Side-chain substitutions in a minibinder against an Rrf2 family regulator

The target was an Rrf2 family transcriptional regulator from a Phycisphaerales bacterium: MLSQTTEYALRAMACLAQSPDALTPTPELAKKTDVPPNYLAKVLQQLSAADLITGRRGVGGGYRLSRTPAEIRFADVINAVSPIRRFDTPPSAEGVDSQSLGALYTRLDDAAKSVVDVCSKATLADVVSTVRGSAPMGNHQATTNNGRPDGWGSAANIGA

The starting design was a 63-residue, three-helix minibinder: EDIREIFKRVMKVMSEGNSERFREYYDLLKEFLDSVEENGYKLDEDVLENLEEIAAILKMLIQ

Co-folded model of the target and the binder:
């Protein structure tokens, strides 16, 4: 299920963010995240393909973040494994009035926008800060200068 | 600290100020998706997958 993949990806990234300078072996990561090993392998392949994590083979190997936690938004993780798109046009359904579907889809698009906005503002640094109970928002601004898509409406997703 | 508990706390912080709105969005989306399944409405597969993903994230935000 696509929804489980996204949650598992976020758990894995949150776990790696706790020790960003250390490699975490895959079995340890599976245990810490409570992610089924088969799912975790798939998730790690997707995250690696998006250049969010770096792996090392062999004894003493594992994964770590490719960037600092502050440079990785929740939106980046979601786009790597299951992109969210805004709605361009209402879908059609047989036997249903198109005006009624249009009104429904406007509300569903508002929901999608709200989710995208939230995920584009939160970073993995917020995960680290939440462990200590302080959660400044400052590092989000520093990372928006570099590849600063506003999350979902640019090159970071397919809903351009 | 358990990563699942940390993750839950982060999701709660992300939803703060919008918690009731996210619940309303989730309920709306869940009712629509249930209706699609029950009545056999034909949606584009991409649209269905997108709606299911939004619902899953909303569910995480409101827990």

The site was largely helical and hydrophobic. The binder's first helix lay against target L10, F74 and V127, its second followed the target helix running from L104 to V118, and its third covered target I78, I84 and V115. Polar target residues, including T6, D34 and R85, offered hydrogen bonds and charge pairing. All structures and binding changes here came from computation, and none was measured.

Variant 1. M60Y replaced a third-helix methionine that rested against target E7. Think of it as a predicted downgrade to binding, which left the starting design as the running best. The tyrosine lay against target M1 and L2 instead, while binder D46 lost a backbone hydrogen bond with target R85 and binder E53 lost its packing against target I84. Accommodating the ring may have disturbed the rest of the helix.

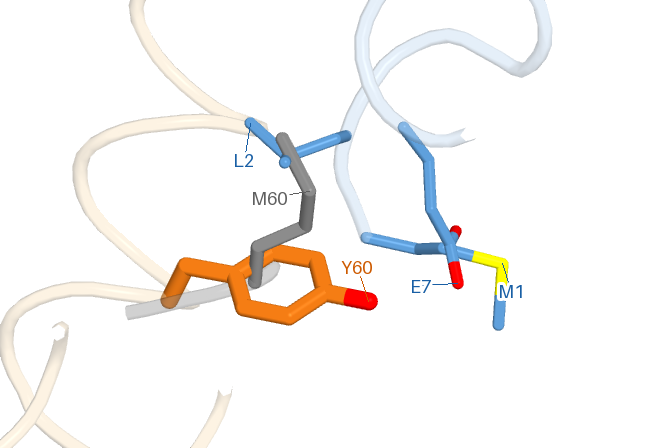
M60Y near target M1, L2 and E7, with the old side chain in gray, the new one in orange and target residues in blue. Each close-up shows one of several predicted models, with close polar atoms joined by dashes; the text counts only contacts that most of the models share.

Variant 2. L29V shortened a second-helix leucine that touched target L108. The modelled interface was far better than that of the running best, and the substitution was carried forward. Valine still reached L108, and binder F22 picked up target S114. A smaller side chain may have let the helix settle more snugly, though such modest contact changes did not fully explain so large a gain.

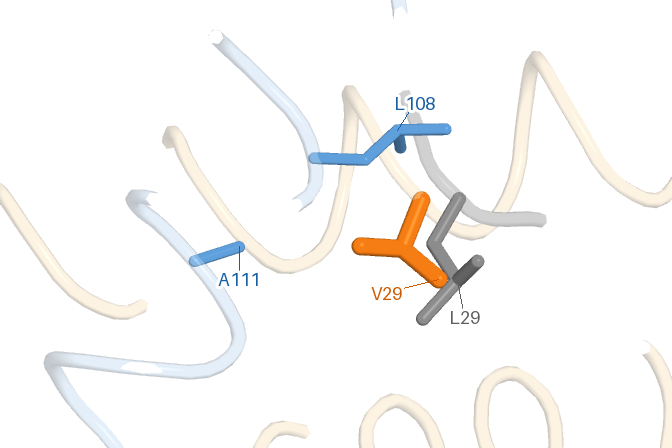
L29V beside target L108 and A111.

Variant 3. I6M changed a first-helix isoleucine in contact with target V131. It was predicted to leave the binder about as potent at binding as the running best, and was not kept. Methionine reached target V127 as well as V131, but binder E53 lost a hydrogen bond to the backbone of target S3. The gain and loss may have cancelled.

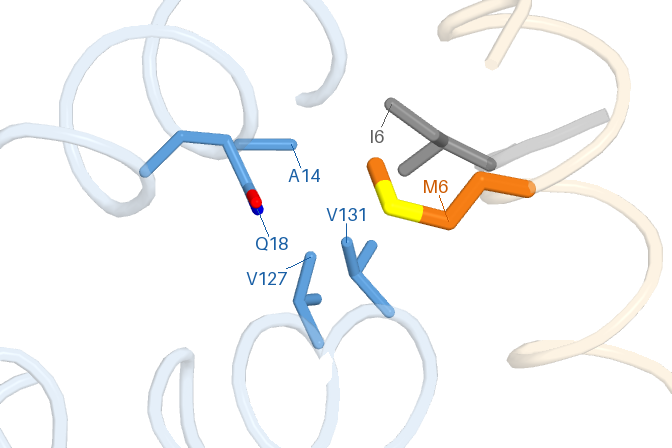
I6M among target A14, Q18, V127 and V131.

Variant 4. F7L removed a first-helix aromatic ring that sat against target L10. Think of this one as an upgrade to computed binding, and it joined L29V in the running best. Leucine kept L10 and added target R11 and F74, although the bond from binder E53 to target S3 was lost here too. The branched side chain probably suited this space better than the larger, flat ring.

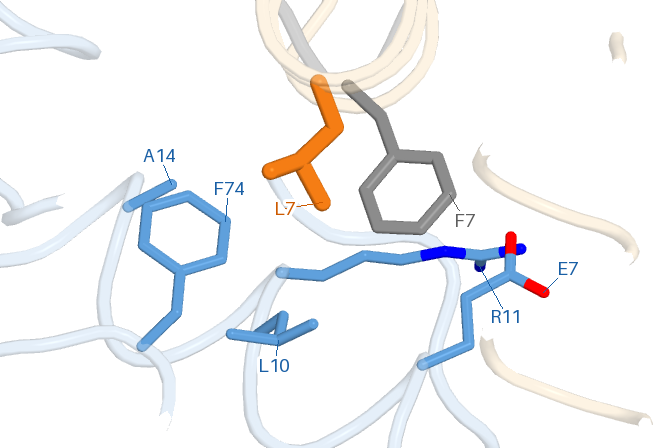
F7L with target E7, L10, R11, A14 and F74.

Variant 5. K42Y replaced a loop lysine that only grazed target S92, A93 and E94. The predicted interface was on a par with that of the running best, so lysine stayed. Tyrosine merely brushed E94, suggesting that neither side chain engaged the target enough to matter.

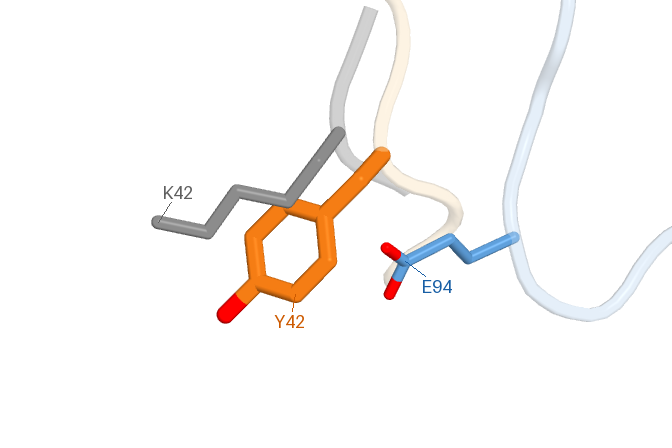
K42Y next to target E94.

Variant 6. L43I altered the next loop residue, which had marginal contact with target S92, A93 and Y105. Expected binding strength remained about level with the running best, and the substitution was dropped. Isoleucine settled against A93 and binder N50 gained packing against target R85, but these additions apparently counted for little.

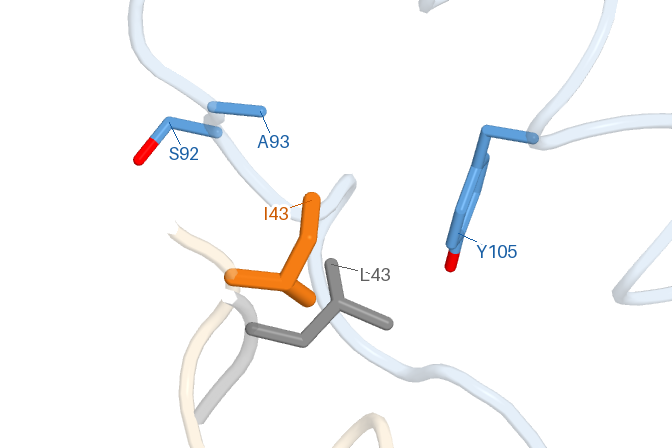
L43I near target S92, A93 and Y105.

Variant 7. R4K exchanged a first-helix arginine that formed a salt bridge with target D34 and lay against the similarly charged target R11. Think of it as neutral for predicted binding, with arginine retained. Lysine preserved both the salt bridge and the R11 contact and also packed against D34, so either positive side chain seemed able to do the job.

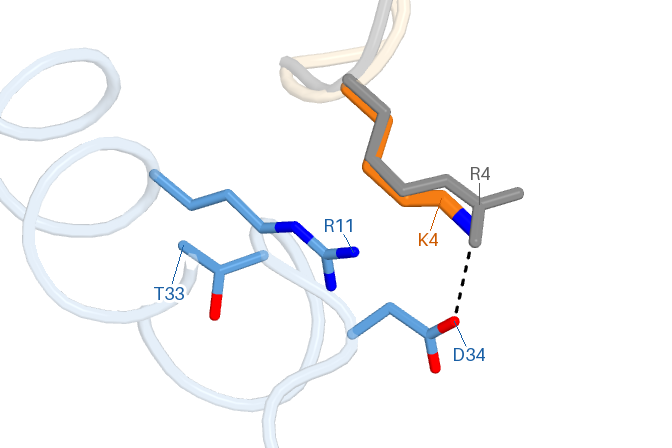
R4K with target R11, T33 and D34.

Variant 8. Y41F took the hydroxyl off a loop tyrosine that leaned on target V96. The computed interface roughly matched that of the running best, which stayed unchanged. Phenylalanine held the same contact, and binder N50 again gained packing against target R85. The hydroxyl appeared dispensable.

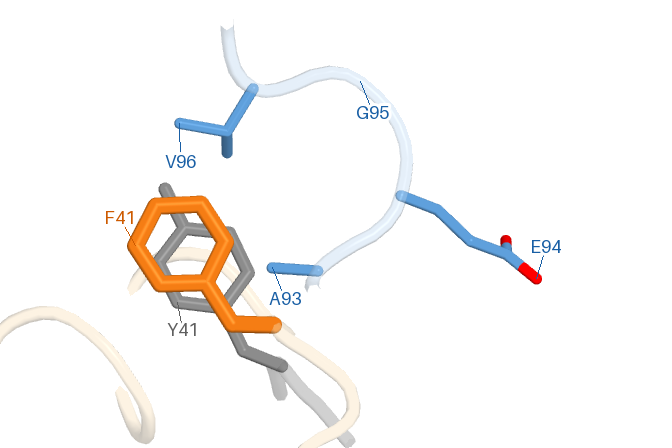
Y41F alongside target A93, E94, G95 and V96.

Variant 9. L58N put a polar amide in place of a third-helix leucine that packed against target V115. It was predicted to render the binder far less potent at binding than the running best, and was discarded. Asparagine hardly reached V115, and new contacts from binder F32 to target L101 and binder N50 to target R85 did not compensate. The likely costs were lost hydrophobic packing and an amide left in nonpolar surroundings.

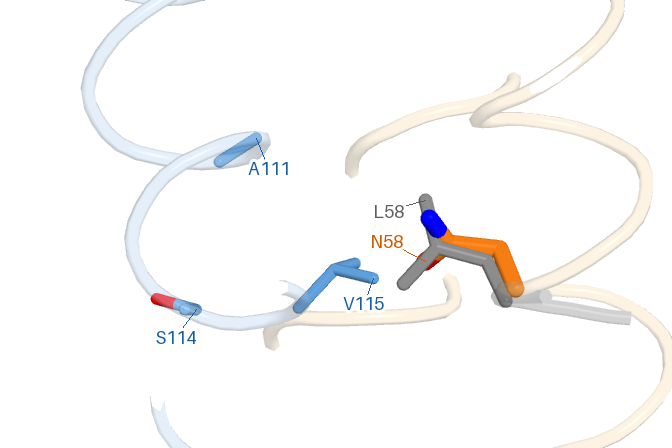
L58N near target A111, S114 and V115.

Variant 10. L28F enlarged a second-helix leucine lying against target R107 and L108. Think of it as making no real difference to modelled binding, so leucine remained. The ring kept both neighbors and added target L104, while binder N50 gained packing against target R85. There seemed to be room for more bulk here, but no reward for it.

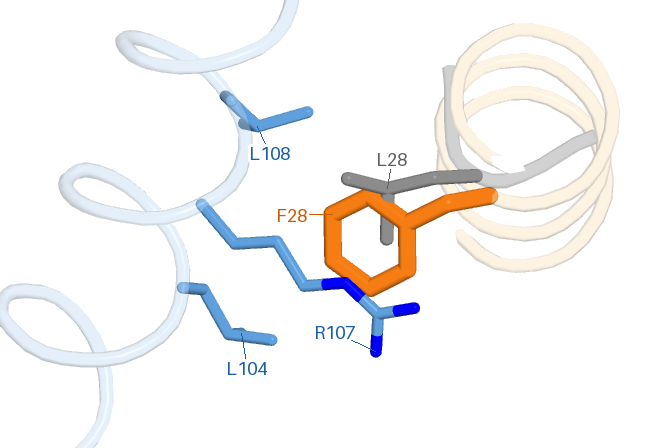
L28F with target L104, R107 and L108.

Variant 11. Y41H put a smaller, more polar ring in place of the loop tyrosine on target V96. The predicted interface was about equal to that of the running best, and the substitution was not adopted. Histidine traded V96 for target A93, and the packing between binder N50 and target R85 appeared once more. Together with Y41F, this suggested a position tolerant of different rings.

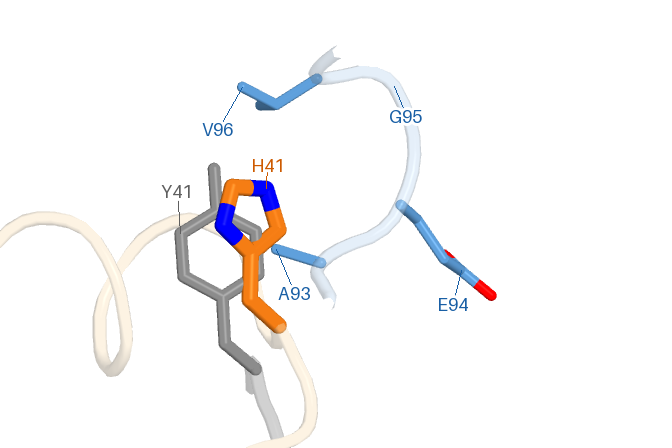
Y41H alongside target A93, E94, G95 and V96.

Variant 12. V10W and K42M came together. The first-helix valine touched target F74, D126, V127 and T130, while the loop lysine skimmed target S92, A93 and E94. The pair was expected to make the binder less potent at binding than the running best, and neither was kept. Tryptophan held F74 and V127 but exchanged D126 and T130 for target L10, T123 and L124. Methionine packed against E94, with a hydrogen bond between their backbones. Binder I6 gained target Q18, but binder R4 lost its packing against target R11 and binder L7 lost target F74. The indole may have crowded its neighbors, although neither substitution was tested alone.

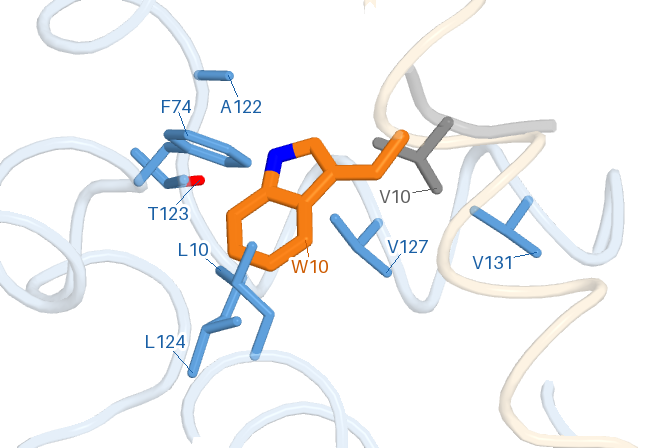
V10W among target L10, F74, T123, L124 and V127.

Variant 13. Y25H was paired with A56V. The second-helix tyrosine lay across target D110, A111 and S114, and the third-helix alanine scarcely reached target S3. Think of the pair as a predicted upgrade to binding, and both entered the running best. Histidine kept D110 and A111 but gave up S114, valine met target L2, and binder I54 gained target V115. Added hydrophobic packing from valine or an easier fit for the smaller ring could have helped, but the credit could not be divided.

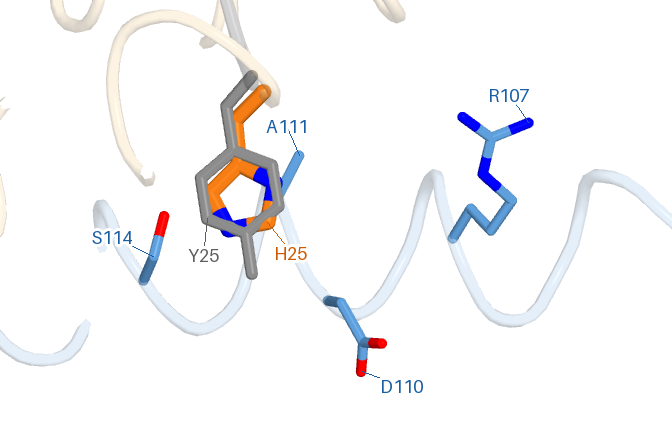
Y25H with target R107, D110, A111 and S114.

Variant 14. L61W replaced a leucine near the end of the third helix that touched target V118. The modelled interface was far worse than that of the running best, so leucine stayed. Tryptophan reached target V115, V118 and C119, but binder F22 lost its hold on V118. The large ring probably intruded on space that the binder already filled well.

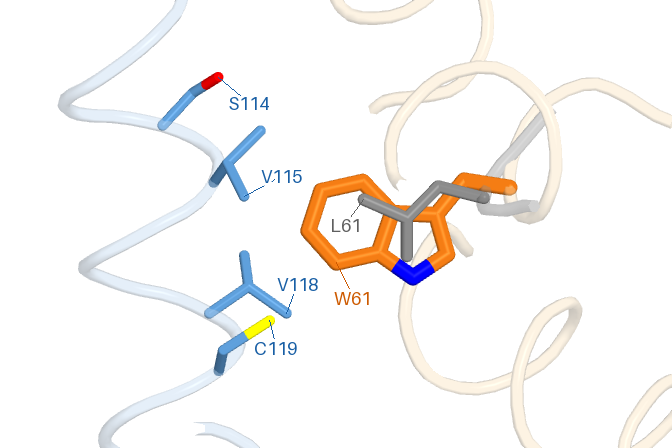
L61W beside target S114, V115, V118 and C119.

Variant 15. F22L and I57F were made together. The second-helix phenylalanine contacted target S114 and V118, and the third-helix isoleucine sat among target I78, I84 and V115. They were predicted to leave the binder much less potent at binding than the running best, and both were dropped. Leucine only grazed S114 and V118, while the new phenylalanine added target T6 and C119. Binder I54 traded target V115 for F87, binder E53 lost target I84, and binder M60 lost target L10. A gap at position 22, crowding at 57, or both could have been responsible.

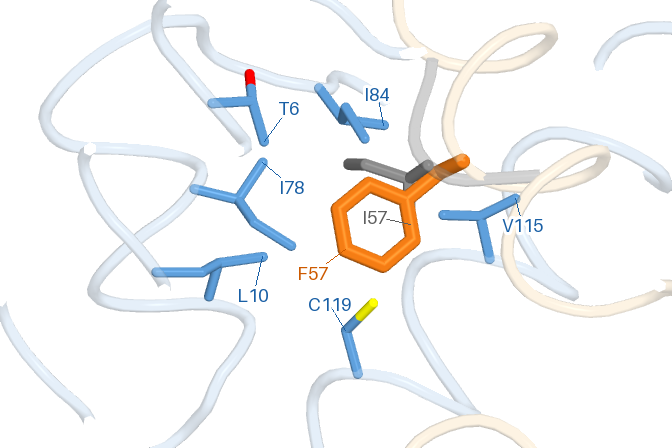
I57F among target T6, L10, I78, I84, V115 and C119.

Variant 16. E53F replaced a third-helix glutamate that hydrogen-bonded to target T6 and rested against target S82 and I84. Think of it as a large downgrade to computed binding, which left the running best in place. Phenylalanine touched those residues and target I78, but could not make the hydrogen bond. Binder I54 lost target I84 and V115, and binder I57 lost I78. The ring likely both removed a polar anchor and displaced useful packing.

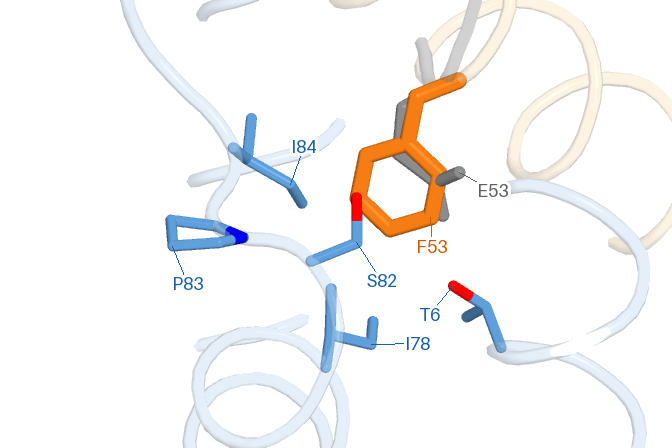
E53F with target T6, I78, S82, P83 and I84.

The best design overall was variant 13, which carried F7L, Y25H, L29V and A56V. Its interface was modelled with confidence, and it was predicted to bind far better than the starting design.

Its sequence was: EDIREILKRVMKVMSEGNSERFREHYDLVKEFLDSVEENGYKLDEDVLENLEEIAVILKMLIQ

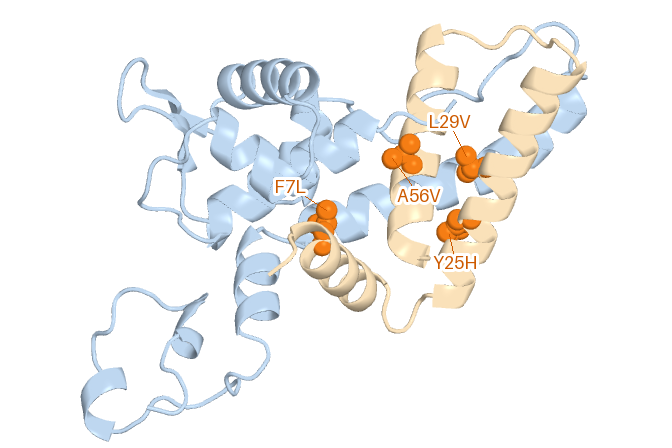
The final complex, with the target in pale blue, the binder in pale orange and the side chains from F7L, Y25H, L29V and A56V as orange spheres.

For this target, the predictions favored closely fitted hydrophobic side chains across all three helices. Binder L7, V10, M11 and M14 gathered around target F74, binder L28, F32 and L51 covered target L108, binder I54, I57 and L58 met target V115, and binder F22 and L61 shared target V118. On the binder, the clearest preferences were valine over leucine at 29, leucine over phenylalanine at 7, and leucine over asparagine at 58. Histidine at 25 and valine at 56 were favored as a pair.

The predictions also favored keeping glutamate at binder position 53 for target T6, and accepted either arginine or lysine at 4 opposite target D34. Single substitutions in the binder's loop at 41 to 43 made little difference. The things to avoid were a polar amide at 58 and aromatic rings at 53, 60 and 61, with rings at 10 and 57 also suspect, though tested only in pairs. Those larger side chains often touched more of the target themselves while their neighbors lost contact with it.